# Mutations in a minibinder against putative 2'-deoxynucleoside 5'-phosphate N-hydrolase 1

The target was putative 2'-deoxynucleoside 5'-phosphate N-hydrolase 1.

Target sequence: MTETKIYFAGSIRAGRGDADIYSSLISHLKSYGKVLTEHVGNITNEHGETNLTDGDIYRRDMDWLAESDVLVAEVSTPSLGVGYEIKEAERLGKKALCLYRPQEGKRLSAIISGSGIEVRNYSSLEEATGILDSFFSGFQKPVEKA

Starting binder: MSDLLRWMFALYRELRRDYRELVRRRAANGEEPPSPSLDGLIAYYAKDPRDRFFMRLILRAMRQ

Predicted structure:
């Protein structure tokens, strides 16, 4: 029997505001399982995993994604890395949820919105955590039985 | 061409389109736009190592 493993995907280019949002989402996700990518909430101010090459980061993240049971992606800030992870999760048959925060003058990627992947909009952290609660109430990992 | 590569090219083209619109709009409004060069686009979107890695990979594949 194993704990649910969650891959959280989010762009860290957008600075403090996104870091706070990511940290809060990751904290909430920990009530549902182990967040393999919890560091994403902690390093956004420096963008730094300064001891790792780009190739090292790629290999680690792909290993974590393969290990994961579910991907949760925050897609408000455009990111090729997050996009790659979403598509790879689909290829690996992982269940996935995308969270999008509408912002003035911005729009969700048409590639993501047109892909058939579940995307939920939120305008507050309370709404986002409610979406996560709803998503995980329907999520089932076969190793835990009552 | 793999589905993954097609997906990544589509995302890149979307970013490029949005960046070109940004440059054009700021210039039209009398504002200083970011550089229209490829280096400018990379600097604008690929501030973290992972986005830089994928940007470089895609650009090699596309010869853009």
């Amino acid at each position: 029997m194993t704990e649910t493993k969650i891959y959280f995907a989010g762009s860290i280019r957008a600075g403090r505001g996104d870091a706070d949002i990511y940290s809060s989402l990751i904290s909430h996700l920990k009530s549902y399982g182990k967040v393999l990518t919890e560091h994403v909430g902690n390093i956004t101010n420096e963008h730094g995993e300064t001891n790792l090459t780009d190739g090292d980061i790629y290999r680690r993240d792909m290993d974590w994604l393969a290990e994961s049971d579910v991907l949760v992606a925050e897609v408000s800030t455009p990111s090729l890395g997050v996009g790659y992870e979403i598509k790879e999760a689909e290829r690996l048959g992982k269940k996935a949820l995308c969270l999008y925060r509408p912002q003035e003058g911005k729009r969700l990627s048409a590639i993501i919105s047109g892909s058939g992947i579940e995307v939920r909009n939120y305008s507050s952290l309370e709404e986002a955590t409610g979406i996560l609660d709803s998503f995980f109430s329907g999520f089932q990992k076969p190793v835990e039985k009552a | 061409m793999s589905d993954l590569l097609r997906w990544m090219f589509a995302l890149y083209r979307e970013l490029r389109r949005d960046y070109r619109e940004l440059v054009r709009r700021r210039a039209a409004n009398g504002e200083e736009p970011p550089s229209p060069s490829l280096d400018g686009l990379i600097a604008y979107y690929a501030k973290d190592p992972r986005d830089r890695f994928f940007m470089r990979l895609i650009l090699r594949a596309m010869r853009q």

All structures were predicted, and every binding outcome was computed from them rather than measured.

## Contacts around target Leu80 and Ile12

Step 1 made the binder mutations Leu11Phe and Asp51Tyr, which were predicted to diminish binding greatly against the starting design, the initial reference. Leu11 had rested against target Gly83 and Ile111, while Asp51 had hydrogen-bonded to target Ser79 and the Gly81 backbone. The variant could not be placed reliably; its larger rings may have crowded these close contacts.

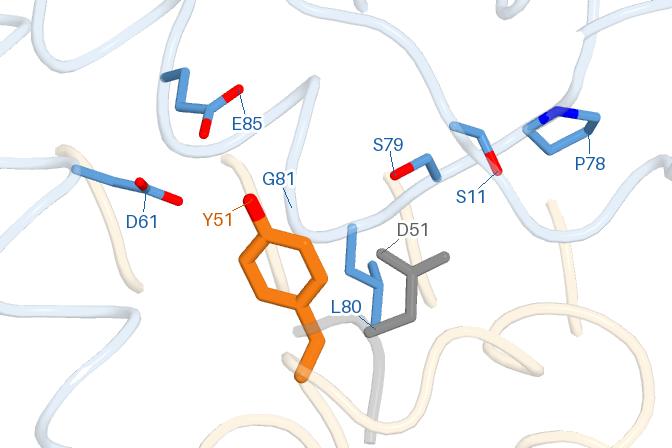
Asp51Tyr overlaid on the reference pose near target Ser79 and Gly81, with the old side chain gray, the new orange and target residues blue. Dashes in these pictures mark polar contacts in a single prediction; the discussion ignores those that don't recur across predictions.

Step 2, Met8Tyr with Lys47Asn, was far less likely to bind, by the model. Met8 had touched target Leu80 and Tyr84, and Lys47 target Arg13. No dependable complex emerged, but a rigid ring may fit poorly in place of flexible methionine.

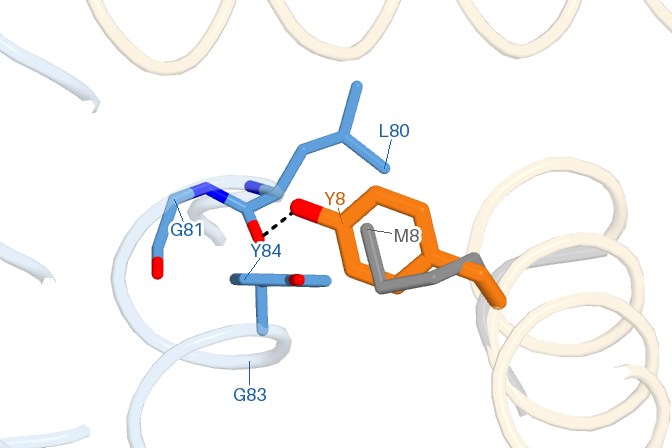
Met8Tyr beside target Leu80 and Tyr84.

In step 3, Met8Phe, Asp48Glu and Phe53Tyr were predicted to diminish binding sharply. All three kept their target partners: Leu80 and Tyr84 for Phe8, Ile12 for Glu48, and Asp54 and Tyr58 for Tyr53. The contacts did not explain the decline, although position 8 was again aromatic.

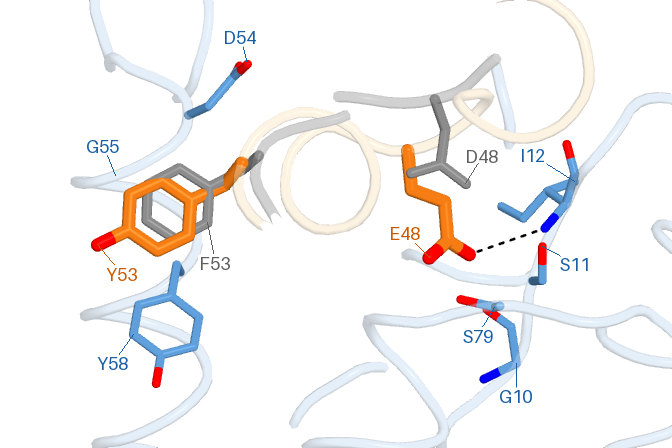
Asp48Glu and Phe53Tyr with target Ile12, Asp54 and Tyr58.

Glu14Met, Asp18Arg and Arg50Leu, in step 4, made binding much less likely in the model. Helix 1 lost Glu14's hydrogen bonds to target Ser109 and the Ala110 backbone, along with Asp18's salt bridge to target Arg107. In helix 3, Leu50 touched target Glu85 but could not pair with its charge as arginine had. The lost polar interactions probably contributed.

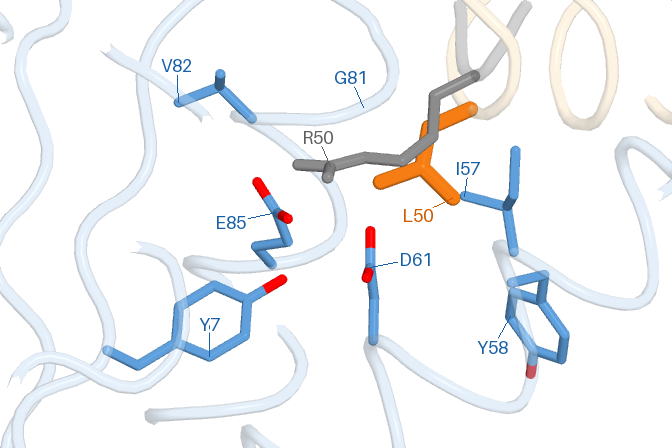
Arg50Leu among target Tyr58, Gly81 and Glu85.

Step 5 combined Asp3Asn, Asp48Ala and Ile58Glu and was predicted to diminish binding severely, leaving no reliable pose. Asp3 had only grazed target Lys87, whereas Asp48 had packed against target Ile12 and Ile58 against target Leu80. Trimming the loop side chain or placing a charge beside leucine could each have been costly.

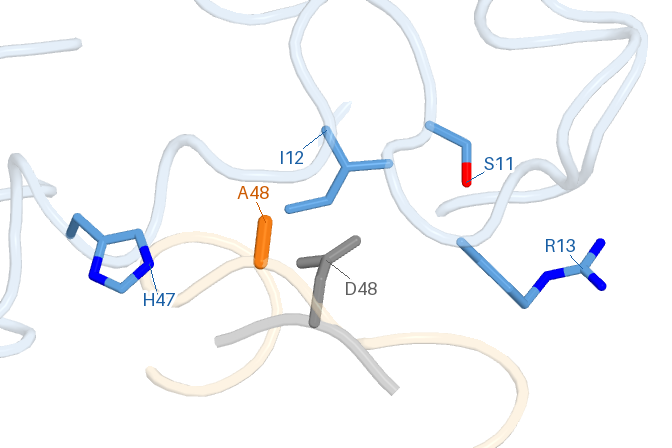
Asp48Ala near target Ile12 and Arg13.

With Phe53Met and Met55Ala, the step 6 design was far less likely to bind, by the model. Position 53 kept target Tyr58 but lost target Asp54, as did binder Arg56. Ala55 scarcely reached target Leu80, suggesting that helix 3 had given up useful hydrophobic packing.

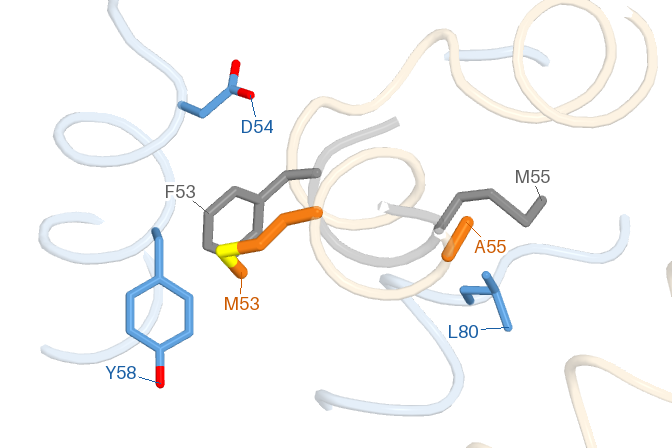
Phe53Met and Met55Ala with target Asp54, Tyr58 and Leu80.

Step 7, Lys47Thr with Asp51Thr, was predicted to diminish binding. Thr47 still met target Arg13, but Thr51 exchanged the hydrogen bonds to target Ser79 and Gly81 for contact with target Leu80. Binder Trp7 also lost its bond to target Gly83. A carboxylate likely suited the serine hydroxyl and nearby backbone amides better than threonine did.

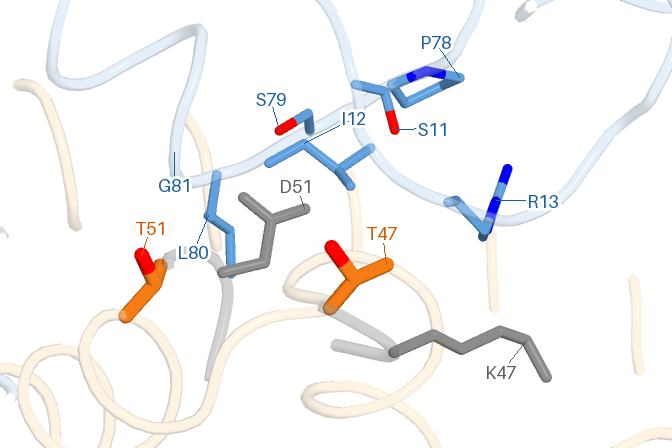
Asp51Thr and Lys47Thr near target Arg13, Ser79, Leu80 and Gly81.

## Binder helix 1 along target Pro78, Lys87 and Ile111

Leu15Ile and Arg56Gln left predicted binding about unchanged in step 8, and the starting design remained the reference. Ile15 preserved leucine's contacts with target Pro78 and Leu80. Position 56 lost its salt bridge to target Asp54, which was perhaps dispensable or offset by contacts gained elsewhere.

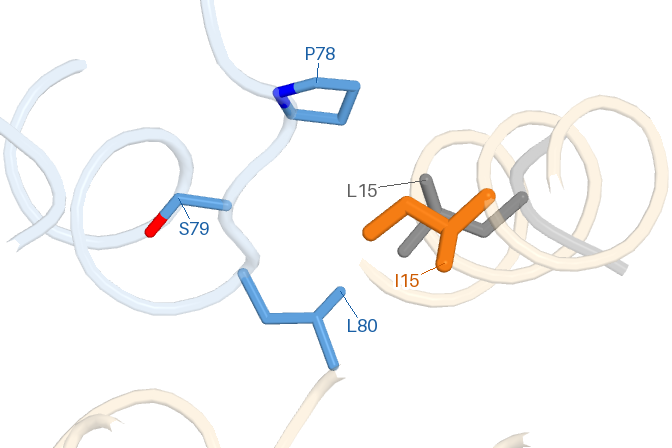
Leu15Ile beside target Pro78 and Leu80.

Step 9 introduced Leu15Lys, Asp18Phe and Tyr44His, and the model found binding far less likely. Its pose was uncertain, as was the fate of Tyr44's backbone hydrogen bond to target Arg13. Lysine would have brought charge to nonpolar target Pro78 and Leu80, while Phe18 could not form the salt bridge to target Arg107.

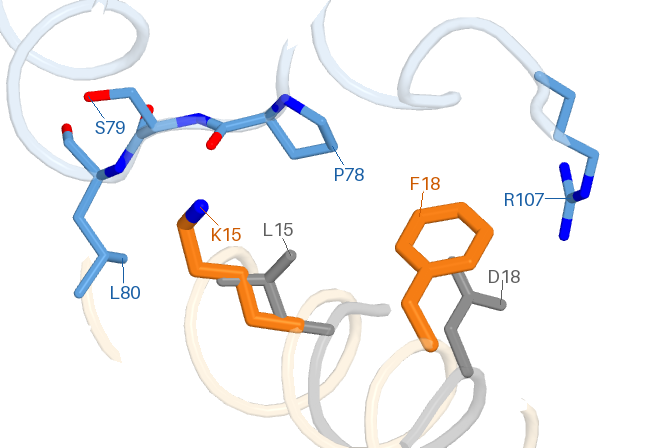
Leu15Lys and Asp18Phe with target Pro78, Leu80 and Arg107.

In step 10, Trp7Ile and Leu11Val were predicted to diminish binding greatly. Trp7 had hydrogen-bonded to the target Gly83 backbone and spanned target Lys87, Ile111, Ile112 and Ser115; isoleucine, smaller and without a side-chain donor, kept only Ile111. Val11 also lost target Gly83, so the pair probably underfilled this surface.

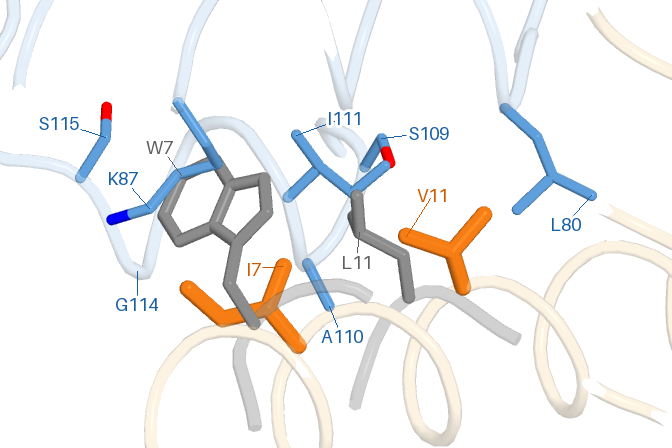
Trp7Ile and Leu11Val near target Leu80, Lys87 and Ile111.

In step 11, Asp3Glu and Leu4Met were predicted to boost binding, and both entered the reference. Near the start of helix 1, Met4 retained target Tyr84 and Lys87 and additionally reached target Glu88, while Glu3 still only brushed Lys87. Methionine's longer reach was a plausible cause, though neither mutation was tested alone.

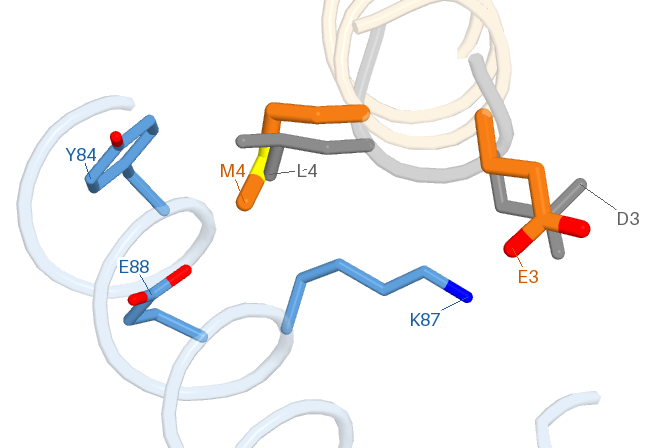
Leu4Met and Asp3Glu with target Tyr84, Lys87 and Glu88.

## Binder helix 3 and the preceding loop

Step 12, comprising Asp18Phe, Phe54Gln and Leu57Arg, was more likely to bind, by the model, and became the reference. Phe18 gave up the salt bridge to target Arg107. Gln54 kept target Leu80 and Tyr84 but lost target Tyr58 and Gly81, and Arg57 only skimmed the two tyrosines. These changes did not explain the gain, although a new salt bridge between binder Glu3 and target Lys87 may have helped.

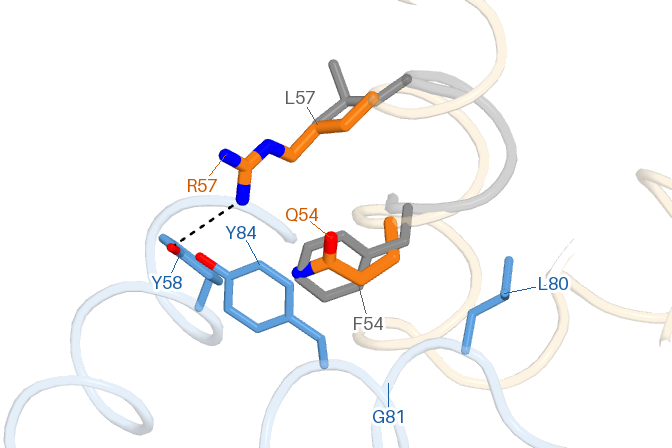
Phe54Gln and Leu57Arg near target Tyr58, Leu80 and Tyr84.

Arg25Ala and Asp48Ile, in step 13, were predicted to diminish binding steeply, and the binder had no trustworthy placement. In the reference, Arg25 on helix 1 had paired with target Glu104, and Asp48 in the loop had hydrogen-bonded to the target Ile12 backbone. Nonpolar side chains could supply neither interaction, which may account for the decline.

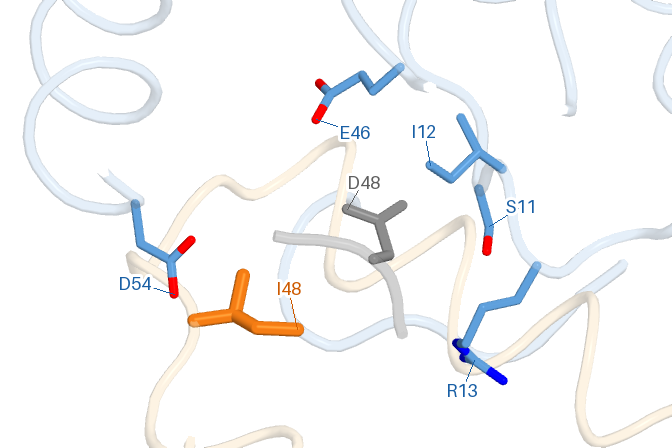
Asp48Ile overlaid on the reference pose near target Ile12 and Arg13.

Step 14 brought Trp7Tyr, Leu11Lys and Arg50Asp, making binding far less likely in the model. Without a settled pose, several causes remained possible. Tyrosine may have missed tryptophan's bond to target Gly83, lysine put a charge beside that same glycine, and Asp50 would be expected to repel target Asp61, Arg50's salt-bridge partner in this reference.

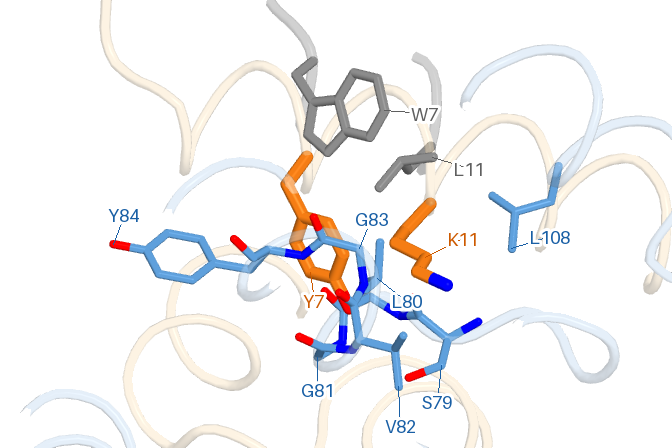
Trp7Tyr and Leu11Lys overlaid on the reference pose near target Leu80, Gly83 and Tyr84.

## The surfaces at target Ser109 and Tyr58

Leu15Phe with Arg20Leu was predicted to boost binding in step 15, and both were carried forward. Phe15 kept target Pro78 and Leu80 and added target Ser79 and Ser109. Binder Ala10 and Leu11 regained target Ile111, and binder Glu14 recovered its hydrogen bond to Ser109. Position 20 had no lasting target contact before or after, so the broader ring was the likelier contributor, though it was not isolated.

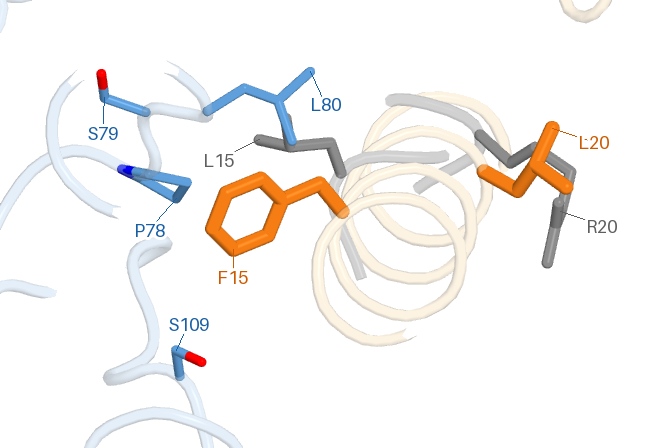
Leu15Phe and Arg20Leu, shown with target Pro78, Ser79, Leu80 and Ser109.

Step 16, Leu22Arg with Phe53Tyr, was about as likely to bind as the reference, by the model, and was not retained. Position 22 stayed out of steady contact, and Tyr53 covered target Asp54, Gly55 and Tyr58 just as phenylalanine had.

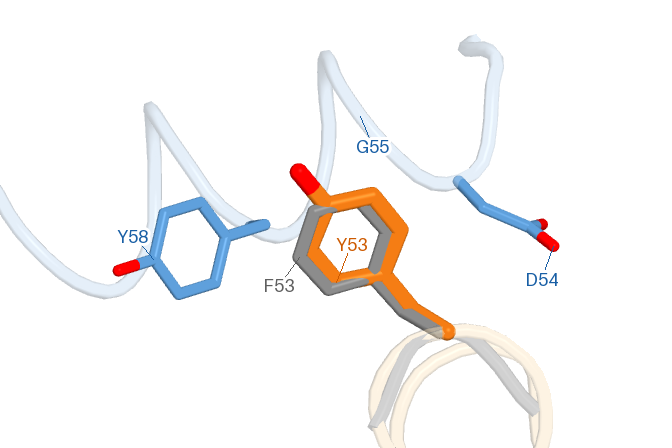
Phe53Tyr against target Asp54, Gly55 and Tyr58.

Step 17 paired Lys47Gln with Phe53Tyr, leaving predicted binding essentially level and the reference unchanged. Gln47 packed more fully against target Arg13 without evident benefit, and Tyr53 again kept its partners. This tolerance of tyrosine suggested that the decline in step 3 came from Met8Phe or Asp48Glu, although the reference then differed.

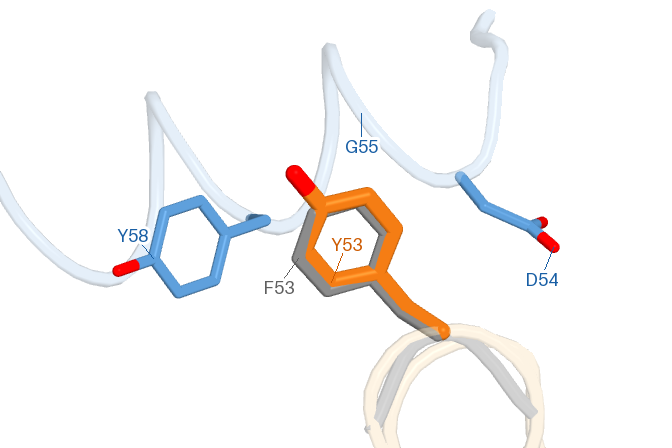
Phe53Tyr with target Asp54, Gly55 and Tyr58 alongside.

In step 18, Glu3Pro and Glu14Lys were predicted to diminish binding greatly. Pro3 lost the salt bridge to target Lys87. Lys14 kept target Ile111 but, unable to accept hydrogen bonds with its side chain, lost those to target Ser109 and Ala110. Binder Trp7 also lost its bond to target Gly83, suggesting a wider disturbance of helix 1.

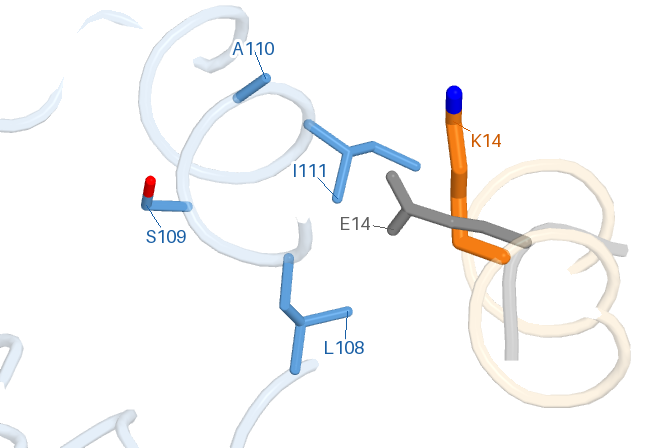
Glu14Lys near target Ser109, Ala110 and Ile111.

## The interface as a whole

The best design was that of step 15, carrying Asp3Glu, Leu4Met, Leu15Phe, Asp18Phe, Arg20Leu, Phe54Gln and Leu57Arg. By the model, it was far more likely to bind than the starting design.

Final binder: MSEMLRWMFALYREFRRFYLELVRRRAANGEEPPSPSLDGLIAYYAKDPRDRFQMRRILRAMRQ

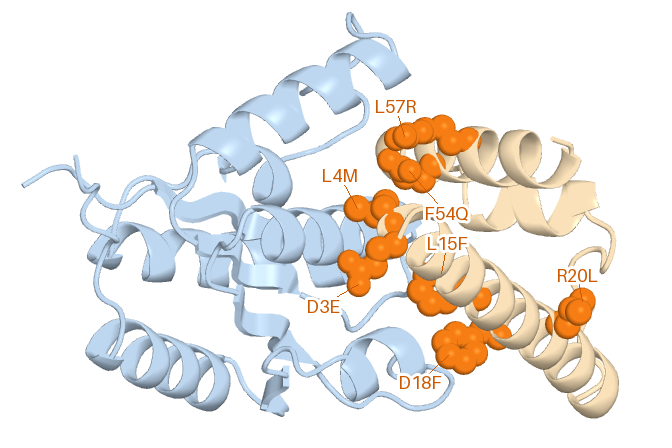
The final complex, with the target pale blue, the binder pale orange and side chains that differ from the start as orange spheres.

The predictions favored nonpolar cover for target Leu80, supplied by binder Met8, Phe15, Met55 and Ile58, with binder Trp7 and Leu11 spanning target Gly83 and Ile111. They also favored two binder carboxylates as hydrogen-bond acceptors: Glu14 at target Ser109 and Ala110, and Asp51 at target Ser79 through Gly81. At the edges, the preferred design placed binder Glu3 and Met4 against target Lys87, and binder Asp48 against target Ile12. Binder position 53 accepted phenylalanine or tyrosine, and the starting salt bridges from positions 18 and 56 appeared dispensable.

The predictions disfavored binders with rings at position 8, smaller side chains at 7 or 55, charges at 11, 15 or 58, or replacements of Glu14, Asp48, Arg50 or Asp51. Because mutations were always made in combination, each of these preferences remained an inference.